The target was ferrous iron transport protein A from Archaea.

Target sequence: MNPTVQPKSRRYLSIVKDGEEVVVKSVEGGRNVNRRLRELGIGIGSRIRVIQNTGGPVIIEVDDSRMGLGRGVASKIIVE

Starting nanobody binder, numbered sequentially along the chain: QVQLQESGGGLVAAGGSLRLSCAASGNSFKDYRMGWYRQAPGKERELVASILGGSFINYADSVKGRFTISRDNAKNTVYLAMASLKPEDTAVYYCAAERVGDGFVGRMTLEKVDYWGQGTQVTVSS

The predicted pose of the binder on its target:
């Protein structure tokens, strides 16, 4: 009767495909990561368009500005 | 280790065009930010253009609209297409590579460059 309940999967920016738009749900980084993201205008609720994610750094667009994130930082950003 | 080999330099008349190539050897080319620097006699080496991925590109103001940087990850090669060349573009042009780590991507600067090519001379005659 009860299927195995699947835990809610986390979706990280590091796996978002080219051309997708996502919204930041949370950040798993420490104080420095969060400060640097805030300086770039990225926080919970920010809309991010992924321009390129093909195995190297992730290229994103936020408010018509493009920027690059290393895979480690991108793997700390949870999105919807 | 990464090794960089530039080609395509030479003598060209003002208003002409050249295309520089930089072949990179080594693993993980796609993880590198690539750049072209140039150094004229008696001047400091300056960034001309940089590219991360296929679409995160920066140019020096002096070359915007005339130069185009691009890369081909399948061939491990970065290019600089130079048009409307001026005598002031005369310099040795260096290919540069910076390994982008797991953190934030900042501005490409001389102290962050991990690997340099040997340079290729571009001479633009009046």
């Amino acid at each position: 009767m009860n299927p195995t309940v699947q835990p809610k999967s986390r979706r990280y920016l590091s796996i978002v495909k080219d051309g997708e738009e996502v919204v930041v749900k949370s950040v798993e980084g420490g104080r420095n990561v969060n400060r640097r993201l805030r300086e770039l205008g990225i926080g919970i609720g920010s809309r991010i368009r992924v321009i390129q994610n093909t195995g190297g750094p992730v290229i994103i667009e936020v408010d018509d500005s493009r920027m690059g994130l290393g895979r480690g930082v991108a793997s700390k950003i949870i999105v919807e | 280790q990464v090794q960089l080999q530039e080609s395509g330099g030479g003598l060209v008349a003002a208003g002409g065009s050249l295309r520089l190539s930089c072949a990179a050897s080594g693993n993980s080319f796609k993880d590198y930010r690539m750049g072209w620097y140039r150094q004229a006699p008696g001047k400091e080496r300056e960034l001309v253009a940089s590219i991360l991925g296929g679409s995160f590109i920066n140019y020096a103001d002096s070359v915007k609209g005339r130069f185009t940087i691009s890369r081909d990850n399948a061939k491990n090669t970065v290019y600089l297409a130079m048009a409307s060349l001026k005598p002031e573009d005369t310099a040795v042009y260096y290919c540069a590579a910076e390994r982008v780590g797991d953190g934030f991507v900042g501005r490409m600067t001389l102290e962050k460059v991990d690997y340099w090519g040997q340079g290729t001379q571009v001479t633009v005659s009046s």

All structures and binding outcomes below were computed, and none came from an assay.

## Mutant 1

After F104I, the binder showed a predicted gain in affinity over the starting sequence. In CDR3, F104 had packed against target V33, R36, L37, L40, L69 and V73. Isoleucine kept all but V33 and added a backbone hydrogen bond to R36, suggesting that a smaller aliphatic group suited this largely hydrophobic patch. Binder S55 also gained a hydrogen bond to target Q52, while binder D102 loosened its contact with target G72 and V73. This mutant became the parent sequence.

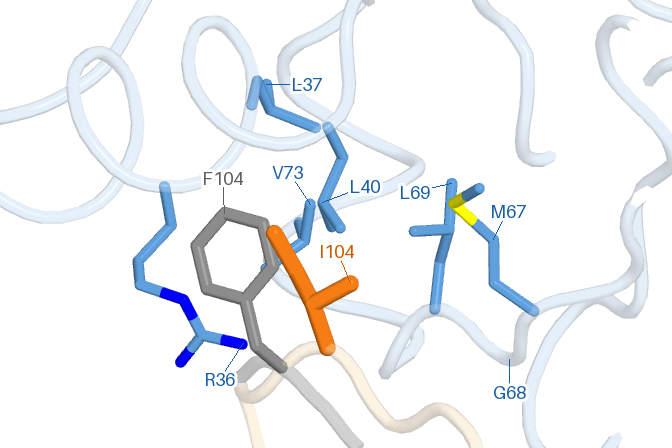
F104I beside target R36, L37, L40, L69 and V73, with the old side chain gray, the new one orange and target residues blue. Throughout, dashed lines are the polar contacts of just the one model drawn; the discussion ignores those that don't recur across predictions.

## Mutant 2

The predicted effect of D31T+G53D+I104L was much weaker binding, and the complex could not be modelled reliably. Binder D31 and G53 had only grazed the target, whereas I104 was well packed. Leucine's different branching may have fitted poorly, but the replacements were not separated.

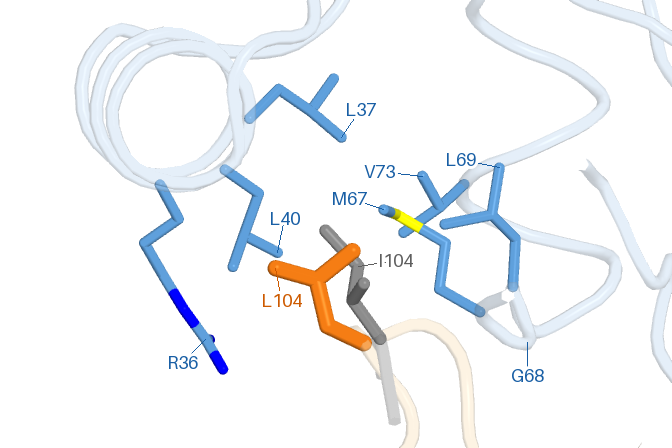
I104L with target R36, L37, L40, L69 and V73.

## Mutant 3

Introducing G54L+S55T decreased the binder's predicted affinity. In CDR2, L54 kept the backbone hydrogen bond to target Q52. T55, however, lost the hydrogen bonds that serine had made to target Q52 and R66, perhaps because a branched side chain displaced the loop.

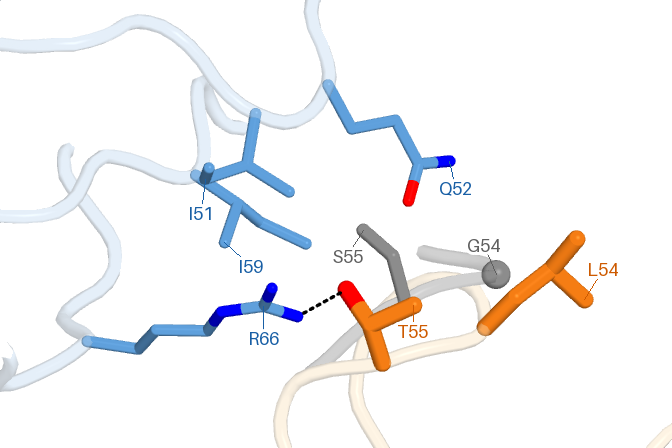
G54L+S55T with target I51, Q52, I59 and R66.

## Mutant 4

F56Y was predicted to make the binder bind less well. Both rings packed against target I59, R66 and M67, so the contacts did not explain the loss. The added hydroxyl may have been costly to bury without a partner.

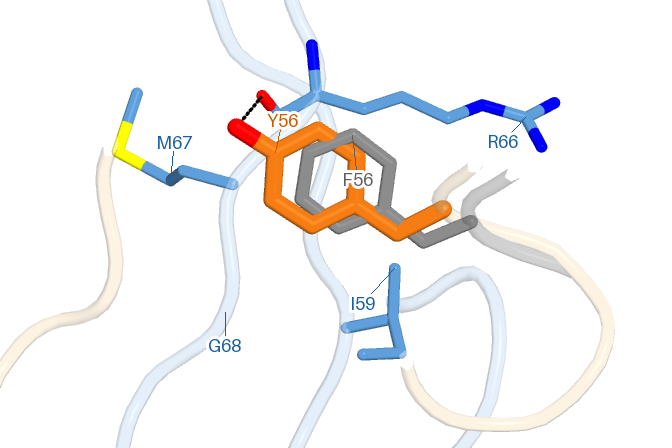
F56Y with target I59, R66, M67 and G68.

## Mutant 5

After K30R+G54N+F56L, predicted affinity was about level with that of the parent sequence, which was retained. In CDR1, R30 gave up the lysine's packing on target G55 and G56. Binder N54 preserved the backbone bond to target Q52, and L56 covered the same residues as phenylalanine.

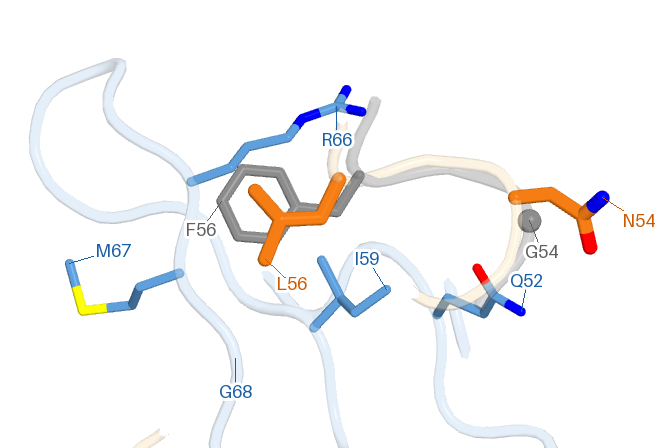
G54N and F56L with target Q52, I59, R66 and M67.

## Mutant 6

For D31T+G54A+G101S, the prediction was far worse, with no dependable binding mode. Binder D31 and G101 had made only marginal contact, and G54 had bonded to target Q52 through its backbone. Replacing glycines can restrict a loop, although D31T, shared with mutant 2, was also a possible cause.

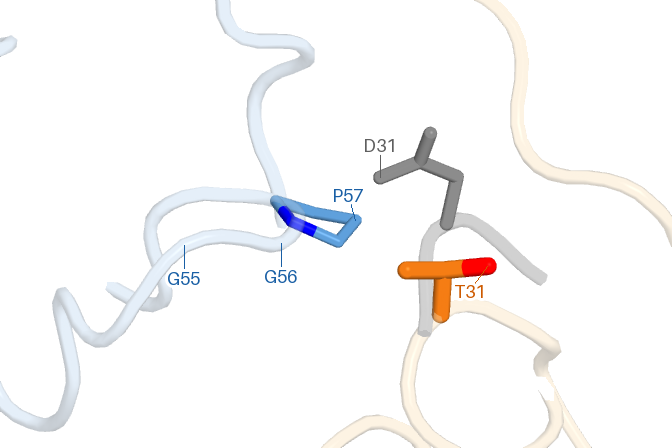
D31T with target G55, G56 and P57.

## Mutant 7

Introducing F56M+G101F lowered the predicted affinity. Binder M56 lost the packing on target R66. F101 packed on target R71 and G72 and formed backbone hydrogen bonds with them, while binder D102 lost its bond to G72. The new contacts thus brought no net benefit.

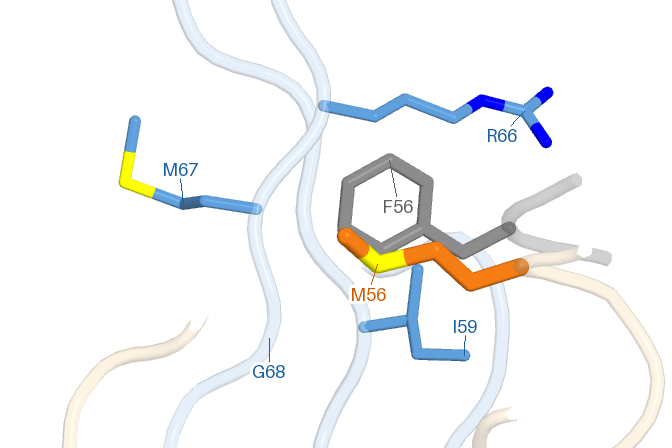
F56M with target I59, R66, M67 and G68.

## Mutant 8

L52A+V100P was predicted to weaken binding greatly, and no reliable complex emerged. Binder L52 and V100 had both packed on target P57, with L52 also reaching I59. Alanine probably removed much of this hydrophobic cover, and proline may have distorted CDR3.

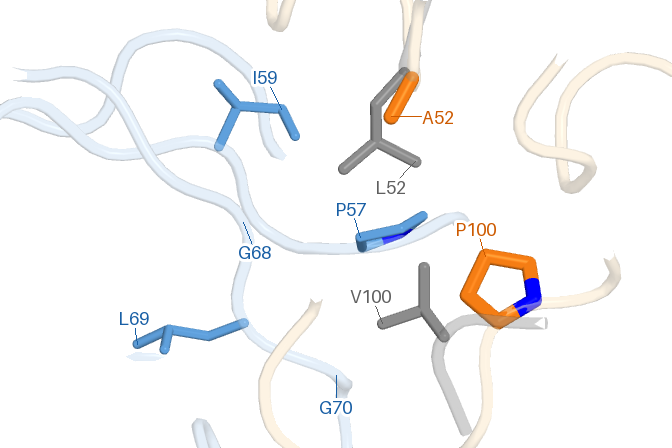
L52A+V100P with target P57, I59, G68, L69 and G70.

## Mutant 9

After D102Y, the binder showed a large predicted loss in affinity and could not be placed with confidence. The aspartate had hydrogen-bonded to the backbone of target G72, near the start of a helix. Such sites often favor a carboxylate, which a bulky, neutral ring presumably could not replace.

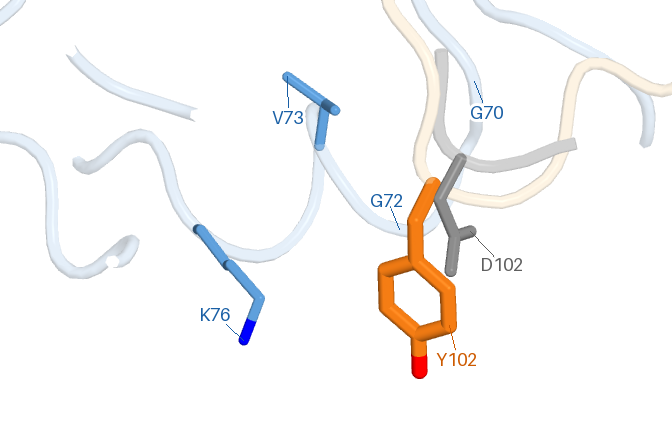
D102Y with target G70, G72, V73 and K76.

## Mutant 10

The predicted verdict on S55A+G106N was better binding. Binder A55 lost the serine's side-chain bond to target Q52 but kept the backbone bonds to Q52 and R66, so the hydroxyl appeared dispensable. N106 brushed target L40, R66 and M67, where glycine had made no steady contact. These small changes did not clearly explain the gain. Both replacements entered the parent sequence.

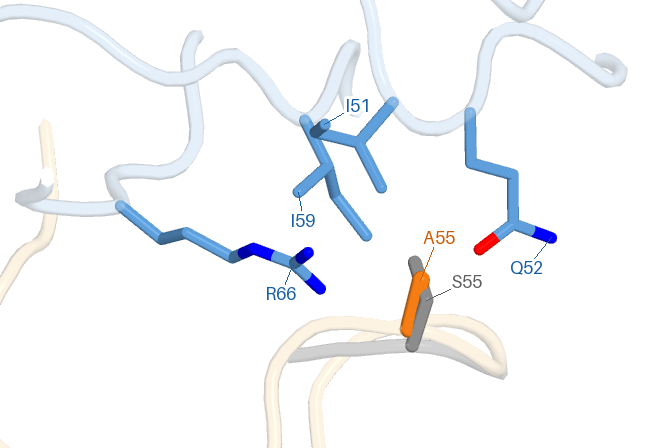
S55A with target I51, Q52, I59 and R66.

## Mutant 11

Introducing N58K+D102E+V105T reduced the predicted affinity. Binder position 58 remained without steady contact, and E102 packed on target G72 instead of hydrogen-bonding to it. T105 kept valine's backbone bond and packing with target G68, although its hydroxyl made that contact more polar. No single replacement could be blamed.

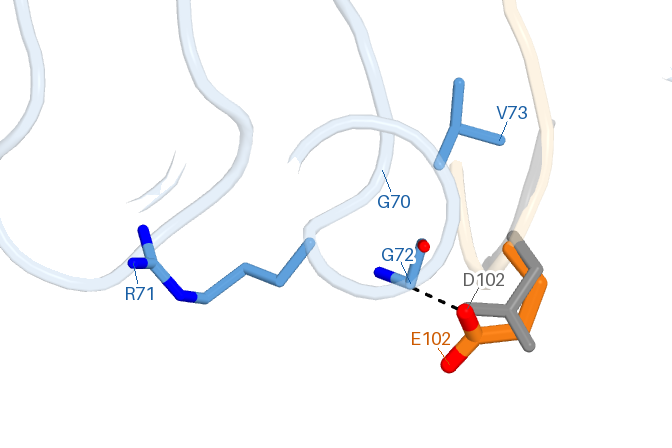
D102E with target G70, R71, G72 and V73.

## Mutant 12

G53L was predicted to make the binder bind worse. Glycine had scarcely reached target Q52 and I59, whereas leucine packed on both and on P57. The extra contact did not account for the loss, but a purely nonpolar group may have been ill suited beside polar Q52 and T54.

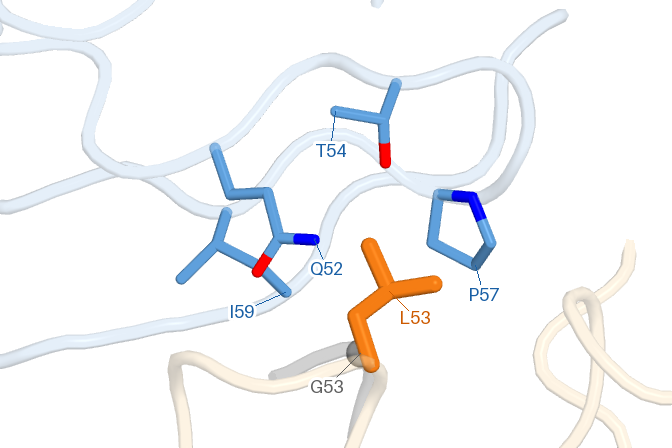
G53L with target Q52, T54, P57 and I59.

## Mutant 13

After L52R+G103S, predicted affinity fell far below that of the parent sequence, and the binder's position became uncertain. Arginine put a charge where leucine had packed on target P57 and I59. Serine replaced a glycine whose backbone had paired with target G70, where space was probably limited. Either could have been responsible.

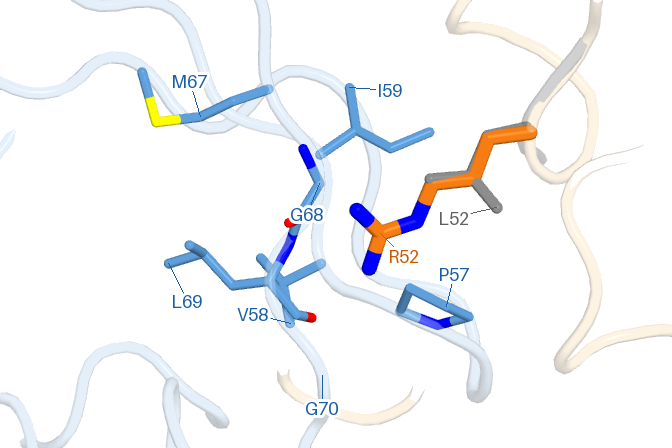
L52R, laid onto the parent's pose, with target P57, V58, I59, M67 and G68.

## Mutant 14

In a word, the predicted effect of F56L was neutral. Leucine again packed on target I59, R66 and M67, with minor shifts at binder L52 and A55. An aromatic ring therefore seemed unnecessary here. The parent sequence kept F56.

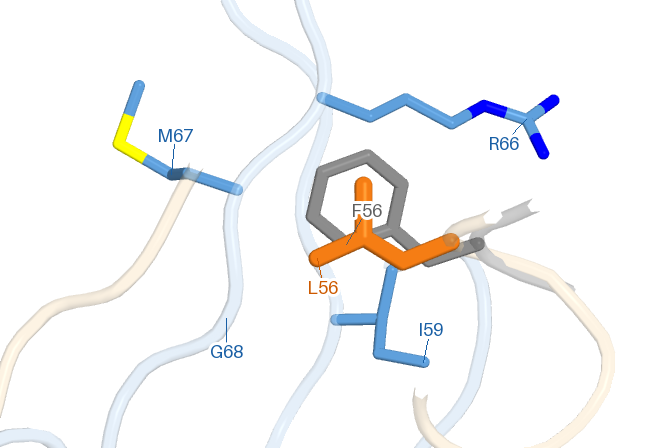
F56L with target I59, R66, M67 and G68.

## Mutant 15

Introducing K30S+N106G increased the predicted affinity. Binder K30 had by then only skimmed target G55, G56 and P57, and serine retained just a slight touch on P57. Restoring G106 removed the asparagine's marginal contacts, and binder D102 lost its bond to target G72. The contacts offered no explanation for the gain. This mutant became the parent sequence.

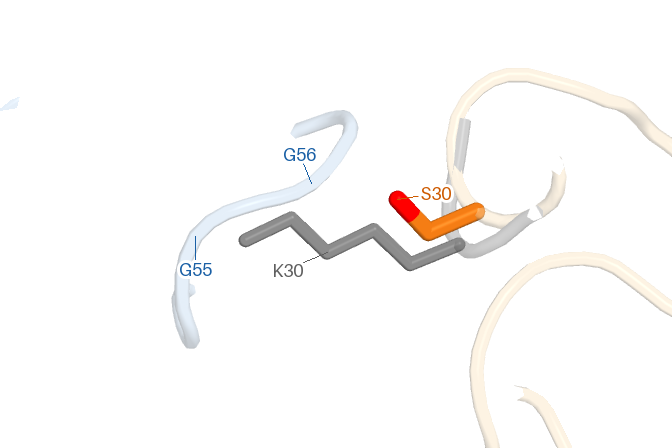
K30S with target G55 and G56.

## Mutant 16

L52N+F56W+I104V was predicted to bind far less well, and gave no trustworthy model. It altered binder residues that had packed on target P57, M67 and L37, among others. Asparagine was polar, tryptophan larger and valine shorter than the residues they replaced, so any might have spoiled the hydrophobic fit.

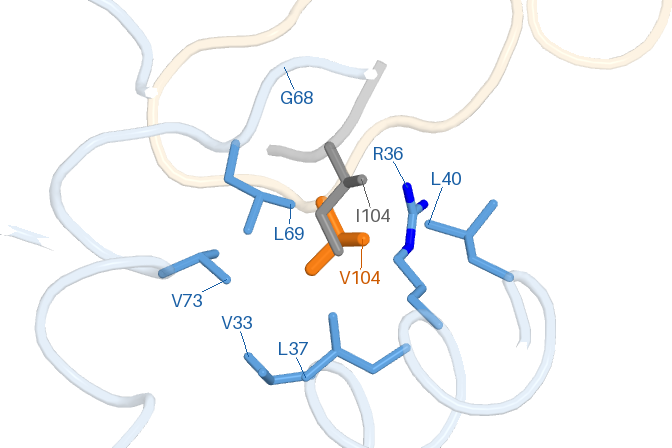
I104V with target V33, R36, L37, L40, L69 and V73.

## Mutant 17

After G53W+G106L, the binder showed a large predicted loss in affinity. Where the glycines had contributed little contact, W53 packed on target Q52, G55, G56 and P57 and hydrogen-bonded to T54, while L106 packed on target L40. Binder I104, however, lost contact with target V73. The added bulk may have shifted the binder from its preferred fit.

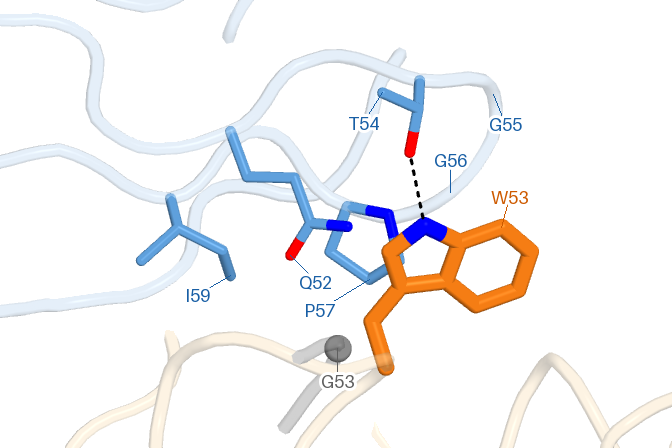
G53W with target Q52, T54, G55, G56, P57 and I59.

## Mutant 18

For G53E+D102E+G106N, the prediction was better binding. Binder E53 packed on target Q52, P57 and I59, as leucine had, but also hydrogen-bonded to Q52 and T54. E102 formed a salt bridge with target K76, which was absent in mutant 11, whereas aspartate had only grazed G72 and V73. N106 packed on target L40, and binder V105 lost its packing on target G68. The new polar pairings plausibly helped, although none was isolated. All three replacements were kept.

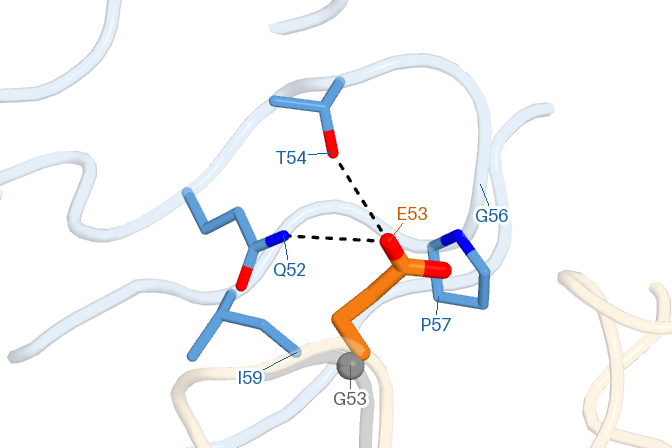
G53E with target Q52, T54, G56, P57 and I59.

## Final design and target preferences

Mutant 18 was the best design overall. It carried K30S+G53E+S55A+D102E+F104I+G106N and was predicted to bind far better than the starting sequence, with a confidently modelled interface.

Final sequence: QVQLQESGGGLVAAGGSLRLSCAASGNSFSDYRMGWYRQAPGKERELVASILEGAFINYADSVKGRFTISRDNAKNTVYLAMASLKPEDTAVYYCAAERVGEGIVNRMTLEKVDYWGQGTQVTVSS

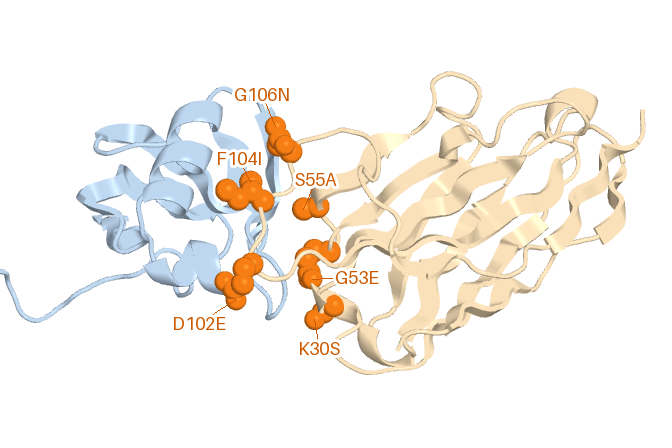
The final complex, with the target pale blue, the binder pale orange and side chains that differ from the start as orange spheres.

The predictions favored a hydrophobic interface built from CDR2 and CDR3 and aligned by backbone hydrogen bonds. At binder position 104, isoleucine was preferred to phenylalanine against target R36, L37, L40, L69 and V73. Position 56 accepted phenylalanine or leucine against target I59, R66 and M67, but tyrosine was disfavored. Binder L52 and V100 covered target P57, and every mutant that altered either fared much worse, though always with other replacements present.

Small residues, binder G54 and A55, served for the backbone bonds to target Q52 and R66, while binder G103 and V105 paired with target G70 and G68. Around this core, the best model had glutamate at binder position 53, facing target Q52 and T54, and at 102, reaching target K76. Binder S30 and N106 were peripheral, and their individual value remained unclear.

The predictions argued against tyrosine at binder position 102 and leucine at 53 and, on evidence from combined replacements only, against tryptophan at 53 and threonine at 31 or 55. Added bulk that merely increased contact was not favored.